Q: The target is a PadR N-terminal domain-containing transcription regulator from unclassified Candidatus Bathyarchaeota: MSTESPSTMFRANLFRRIKGISPIQFLILLQLNEEPKYGYEILKTLREQFRGIWEPKTGTIYPALRRLEERGFVATEHRGDKDFYSLTDKGSLLLRGLLERLEQDICFADKYYSFVFRSLPASLKARLFIKWIERKVADRIPWPPLLHVLLDKVEDKDLKLRLLKVIRRILQDRLNFIEEEIRKIES

The starting design is a 92-residue minibinder: SEEEEDERLINKLVLLGYFLSGELYESEDPKERKERKEKIRETAKELAKVLRKEGMDRLAEFAENLGEKTVKDEIPDEEVFDSWIYIAFQVS

Predicted starting complex, target first:
Amino acid sequence: MSTESPSTMFRANLFRRIKGISPIQFLILLQLNEEPKYGYEILKTLREQFRGIWEPKTGTIYPALRRLEERGFVATEHRGDKDFYSLTDKGSLLLRGLLERLEQDICFADKYYSFVFRSLPASLKARLFIKWIERKVADRIPWPPLLHVLLDKVEDKDLKLRLLKVIRRILQDRLNFIEEEIRKIES
Amino acid sequence: SEEEEDERLINKLVLLGYFLSGELYESEDPKERKERKEKIRETAKELAKVLRKEGMDRLAEFAENLGEKTVKDEIPDEEVFDSWIYIAFQVS
């Protein structure tokens, strides 16, 4: 078991899991996972996605594509005057592994946050929790997380209905608890 | 509200810093690299101001130190963008 501080352990695990793939390369892999693209389409999509925040340059995208190609993760097909990019099998396997490691980092961060959350003063915990919930509501992100993604992707109607019924029961039980706690304070 | 404005600004600055550090990693031209390093430091300083306003003083100090180390070439490019990932996880 590691005896390092939670912050140091988190960095070490994240570094190990995403070592060798830059933020730009990761974005490119995500784009090409959806469909093969020309370089200008990747650049255009990123500029649209991060409009008002970050404007990627051609001098950033094409060196990243070259590095991914050199490592065998991206294949290049010459189509007329332009290069058309796609993931290789090696690139697809790499991306799947990166997403699995990122998911593990999220699980570690969730476990770390839950542990540290118990140690914080009660008023600070409450304020942080309120901010977190209000952000999710403002962004219209469903709670539990990713529910709308699952509903859109799951085609089996019986499975979808079962998922919704389980979540409904959990939410109803939690609502009943909260209403009891409110009554205790307001009564 | 002002708190909601600060949170949006923090998210924007963290994303910007993360992508600027990725651009630094990909940059081969010394002039572009210098410009990116300076922009990263500027982004880190602005982020630190908002983080302090929100009571996250230790993270603000971390961000400022990261910005200064970046311009001084005291850490590898990979460690720069990894540090921005750490910041992103701390504010989310």
């Amino acid at each position: 078991m590691s005896t390092e501080s939670p912050s140091t352990m988190f960095r070490a695990n994240l570094f190990r899991r995403i070592k060798g793939i830059s933020p730009i390369q990761f974005l490119i892999l995500l784009q090409l996972n959806e469909e093969p693209k020309y370089g200008y389409e990747i650049l255009k999509t990123l500029r649209e996605q991060f409009r008002g925040i970050w404007e990627p340059k051609t001098g950033t995208i094409y060196p990243a594509l070259r590095r991914l190609e050199e490592r065998g993760f991206v294949a290049t097909e010459h189509r007329g005057d332009k290069d058309f990019y796609s993931l290789t099998d090696k690139g697809s396997l790499l991306l799947r592994g990166l997403l699995e490691r990122l998911e593990q980092d999220i699980c570690f961060a969730d476990k770390y946050y839950s542990f540290v959350f118990r140690s914080l003063p009660a008023s600070l915990k409450a304020r942080l929790f309120i901010k977190w919930i209000e952000r999710k509501v403002a962004d219209r992100i469903p709670w539990p997380p990713l529910l709308h993604v699952l509903l859109d992707k799951v085609e089996d109607k019986d499975l979808k209905l079962r998922l919704l019924k389980v979540i409904r029961r959990i939410l109803q039980d939690r609502l009943n608890f909260i209403e009891e706690e409110i009554r205790k304070i307001e009564s | 509200s002002e708190e909601e404005e600060d949170e949006r600004l923090i998210n924007k600055l963290v994303l910007l810093g993360y992508f600027l550090s990725g651009e630094l990693y990909e940059s081969e031209d010394p002039k572009e690299r210098k410009e990116r390093k300076e922009k990263i430091r500027e982004t880190a300083k602005e982020l630190a101001k908002v983080l302090r306003k929100e009571g996250m003083d230790r993270l603000a100090e971390f961000a400022e130190n990261l910005g200064e180390k970046t311009v001084k070439d005291e850490i590898p490019d990979e460690e720069v963008f990894d540090s921005w990932i750490y910041i992103a996880f701390q504010v989310s």

Where do they meet?

A: The binder's first helix lies across a hydrophobic patch that includes the target's P23, F50, I53 and W54. Binder glutamates reach the target's polar S22, Q25, T60, R66 and R67, and helix 4 also makes contact. All structures and binding effects here come from computation, not measurement.

Q: With the start as our reference, should I expect S27N to leave binding intact, or change it?

A: Change it, much for the worse, by prediction. The binder's loop residue S27 has no steady target contact, and with asparagine the candidate cannot be placed reliably. The contacts don't explain why.

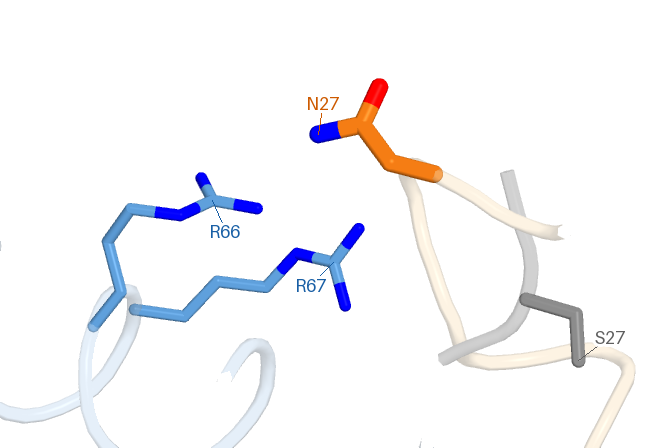
S27N overlaid on the reference pose, with the old side chain gray, the new one orange, and target R66 and R67 blue. The close-ups each come from a single predicted structure, whose polar contacts are dashed; the text follows the consensus of the predictions, so the two can differ.

Q: I'm worried L16R might wreck binding. Should I be?

A: No, it is predicted to enhance it. In helix 1, leucine rests against the target's W54, whereas arginine lies against target I53 and hydrogen-bonds to the G52 and I53 backbone. Backbone carbonyls suit arginine's donors, which may explain the gain. Elsewhere, binder K12 loses its bond to G52, while binder L20 meets W54 and binder R36 bonds to target T60. This becomes the reference.

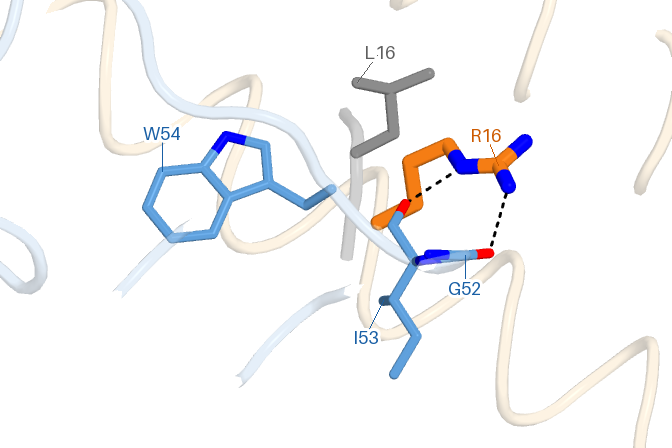
L16R beside target G52, I53 and W54.

Q: How does E23P fare against that reference?

A: Far worse in the predictions. The binder's E23 hydrogen-bonds to target W54 and T60, and the proline candidate has no dependable bound arrangement. Proline cannot make those side-chain bonds and may also distort helix 1.

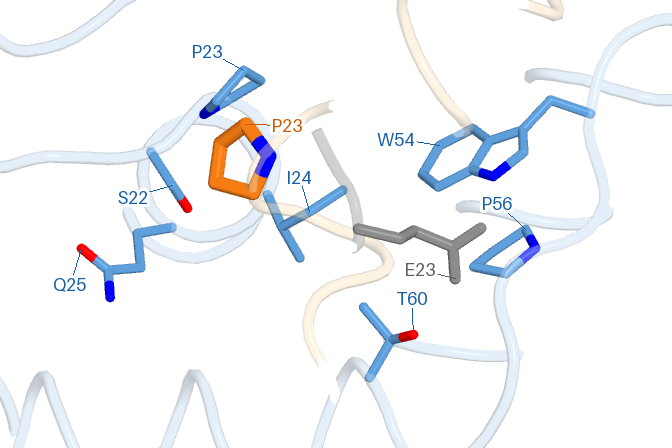
E23P overlaid on the reference pose, near target I24, W54 and T60.

Q: Would F19I+Y25D leave binding intact, or change it?

A: Predicted binding gets much worse. In helix 1, F19 nestles among target P23, L27, F50 and W54, and Y25 touches target R17. The candidate finds no convincing placement. Lost packing is plausible, but neither mutation can be blamed alone.

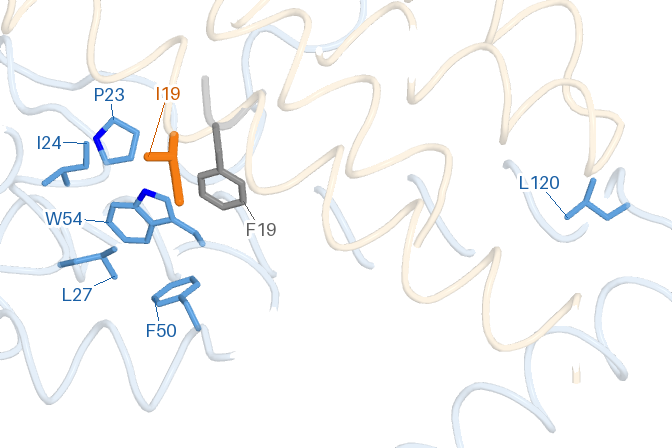
F19I among target P23, L27, F50 and W54.

Q: Should I worry about F81D?

A: Yes, binding is predicted to worsen sharply. From helix 4, F81 leans on the target's R16 and P23, while the aspartate candidate cannot be positioned with confidence. A small charged group probably cannot replace the ring's broad surface.

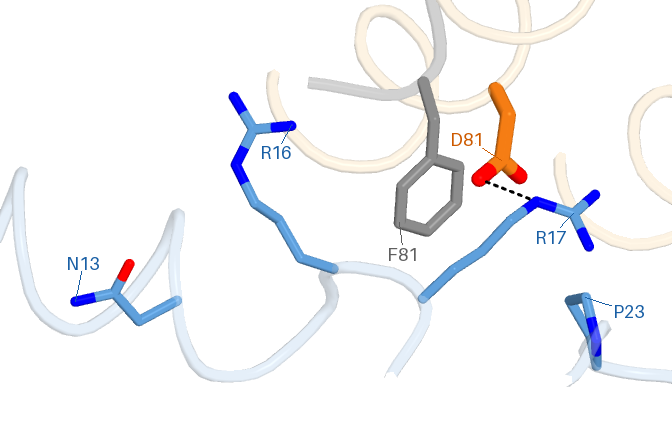
F81D near the target's R16 and P23.

Q: Briefly, how does D82I compare with the reference?

A: It is predicted to fare worse. This helix 4 position trades a salt bridge with the target's R16 for packing against target P6 and F15. The nonpolar contact apparently doesn't repay the lost charge pair.

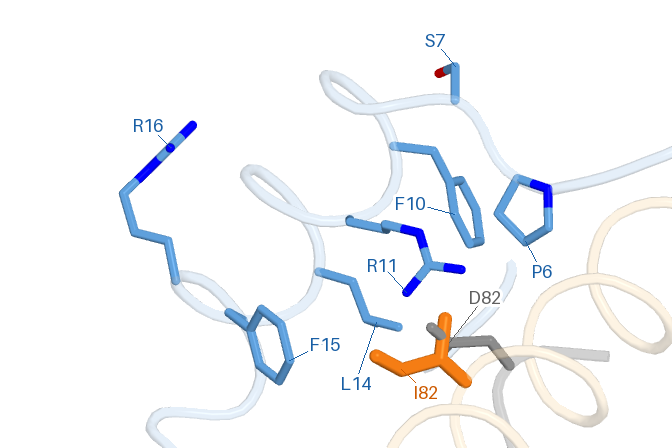
D82I with target P6, F15 and R16.

Q: Should I expect I85D to change binding?

A: Yes, the predicted change is for the worse. In helix 4, isoleucine sits against target N13 and Y112; aspartate instead pairs with target R11, and binder E23 loses contact with target I24. Here packing seems worth more than a new salt bridge.

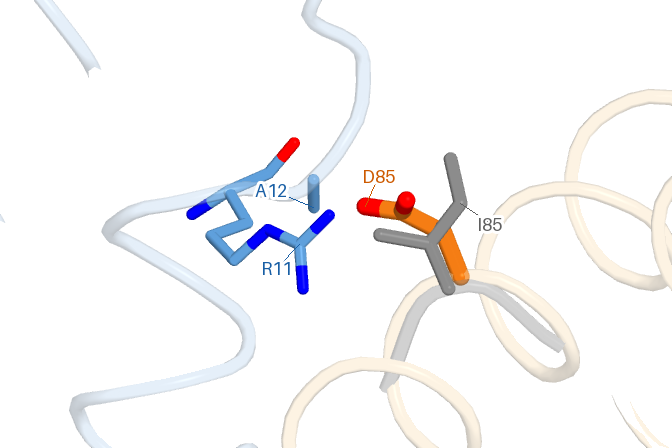
I85D near target R11 and A12, with the old binder overlaid on the new pose.

Q: Is there reason to fear Y86I?

A: Yes, binding is expected to weaken. Neither side chain at this helix 4 position holds a steady target contact in this comparison. The binder shifts, but the contacts offer no clear cause.

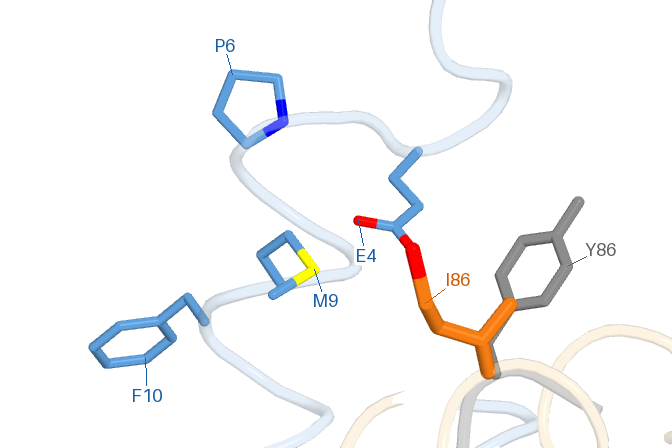
Y86I near target P6, M9 and F10.

Q: How does F19L fare?

A: Better, by prediction, and it becomes the reference. Leucine keeps the contacts with target F50 and W54 but gives up P23 and L27, while binder S27 gains a hydrogen bond to target T60. A smaller, helix-friendly hydrophobic side chain may let helix 1 settle more comfortably.

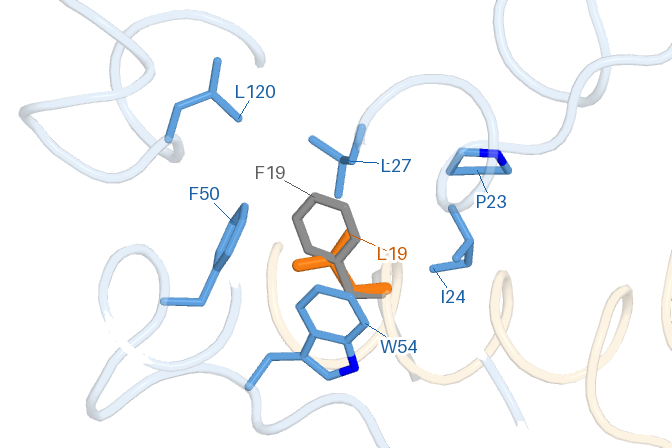
F19L among target P23, L27, F50 and W54.

Q: Does L15K leave binding intact?

A: No, predicted binding falls steeply. Like leucine, lysine reaches from helix 1 to target F50, I53 and S119, but binder Y18, S27 and F81 each lose a contact. Putting a charge against this largely nonpolar patch is probably costly.

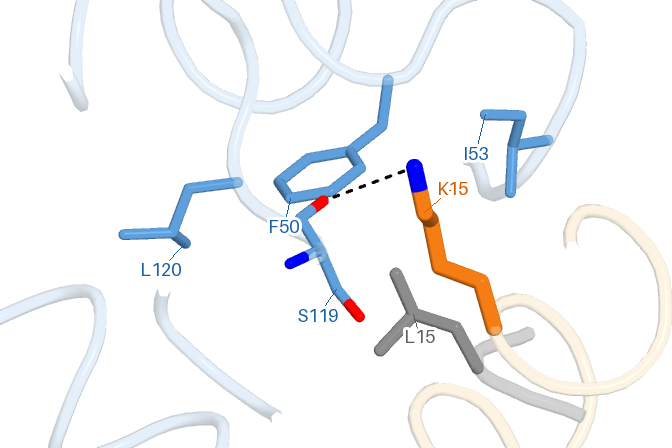
L15K against target F50, I53 and S119.

Q: I'm worried E26F+I85Q might spoil binding. Should I be?

A: Yes, a large loss is predicted. In helix 1, E26 hydrogen-bonds to target S22 and Q25 and forms a salt bridge with R67, while binder I85 touches target A12, R16 and Y112. With both replaced, no reliable complex emerges. Phenylalanine cannot sustain that polar network, though either mutation could contribute.

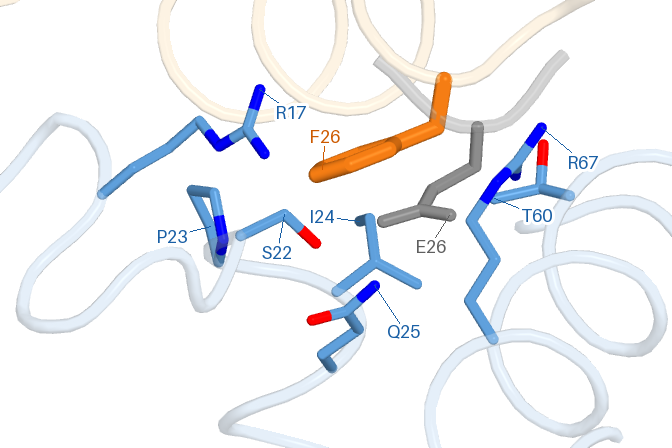
E26F overlaid on the reference pose, near target S22, Q25 and R67.

Q: How does S27N+R36I compare?

A: It fares better in the predictions, and both mutations join the reference. The binder's N27 keeps serine's hydrogen bond to target T60 and adds packing against G59 and T60. In helix 2, I36 retains arginine's contact with target K57 but not its bond to T60. Binder E23 and E32 gain bonds to the backbone of target K57 and G59, respectively.

S27N alone does badly in the starting design, so context matters. Removing arginine might free room near T60 or ease repulsion from K57, but L16R and F19L are now present too, so the credit cannot be assigned.

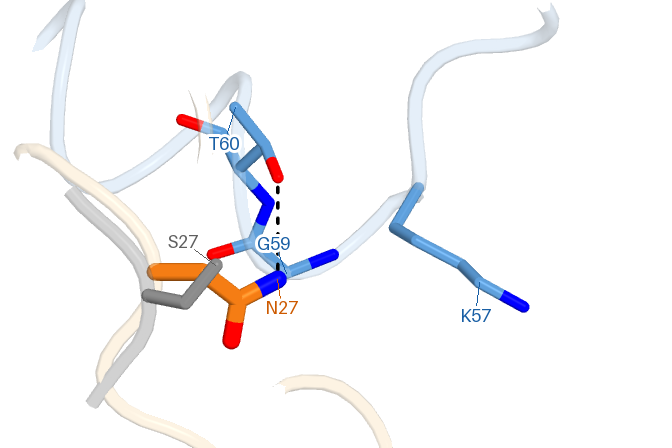
S27N beside target K57, G59 and T60.

Q: Should I expect E35Y+D82E to leave binding intact, or change it?

A: Leave it about intact, by prediction, so the reference stays. In helix 2, tyrosine replaces a salt bridge to target K57 with packing against it. Binder position 82 now has no steady contact with either acid. The binder shifts, its Y25 and F81 reaching target R17 while its K12 loses a bond to target G52, so gains and losses may cancel.

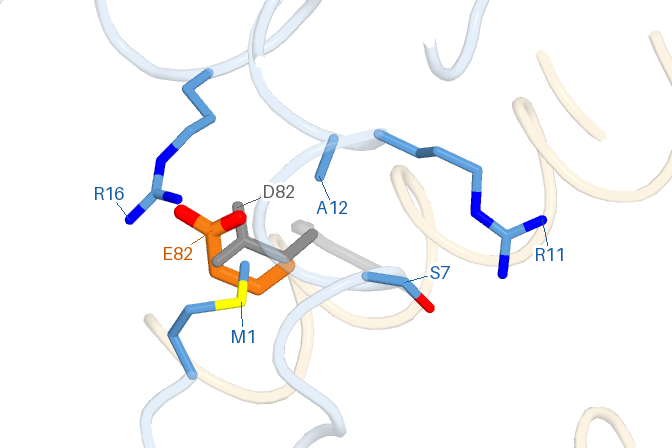
D82E near target R11, A12 and R16.

Q: Should E28D+E32P worry me?

A: Yes, modelled binding is far worse. The binder's loop residue E28 pairs with target R66 and R67, but the shorter aspartate holds only R67. In helix 2, proline loses E32's contacts with target K57 and G59. Binder N27 also loses its packing, suggesting the whole region loosens, though the two mutations' effects can't be separated.

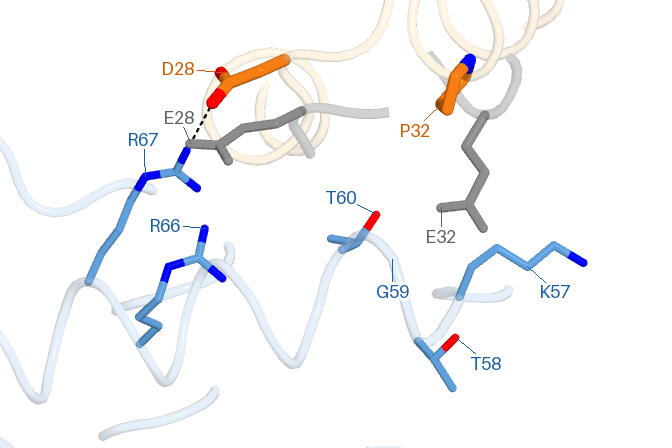
E28D+E32P with target K57, G59, R66 and R67.

Q: How does N27Y fare against the reference?

A: Much worse, as computed. Tyrosine still touches target G59 and T60 and even adds a bond to T60's backbone. However, binder E26 loses its hold on target Q25, and binder E23 its bond to target K57. The bulky ring may displace these neighbours.

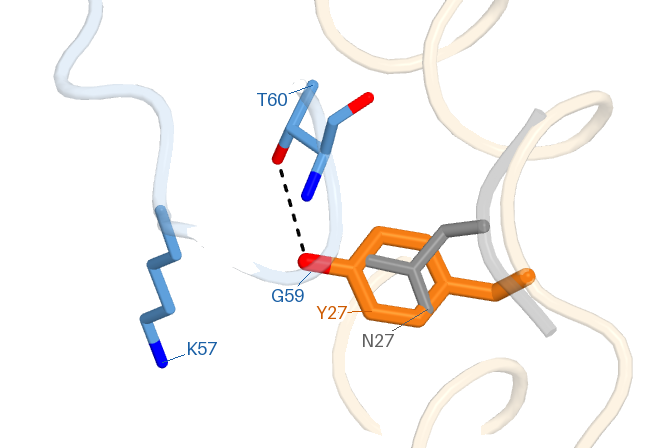
N27Y beside target K57, G59 and T60.

Q: Which design comes out best overall?

A: The one carrying L16R+F19L+S27N+R36I, predicted to bind far better than the start, with a confidently modelled interface: SEEEEDERLINKLVLRGYLLSGELYENEDPKERKEIKEKIRETAKELAKVLRKEGMDRLAEFAENLGEKTVKDEIPDEEVFDSWIYIAFQVS

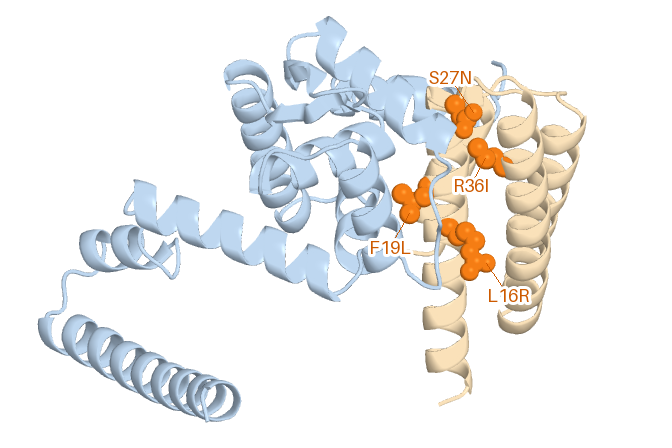
The final complex, target pale blue and binder pale orange, with the L16R+F19L+S27N+R36I side chains as orange spheres.

Q: What does this target want from a binder?

A: The predictions favor a hydrophobic face on helix 1, with L15, L19 and L20 covering the target's F50, I53 and W54, and binder R16 bonding to the backbone at that patch's edge. They favor glutamates at binder positions 23, 26 and 28, serving the target's W54 and T60, its S22 and Q25, and its R66 and R67. Near target K57 to T60, they favor the binder's N27 together with I36, supported by E32. On helix 4, they favor keeping F81, I85 and Y86, and an acid over isoleucine at 82.

They argue against lysine at binder position 15, aspartate at 81 or 85, proline at 23 and tyrosine at 27, as well as the pairs F19I+Y25D, E26F+I85Q and E28D+E32P. A new contact is best weighed against the ones it displaces.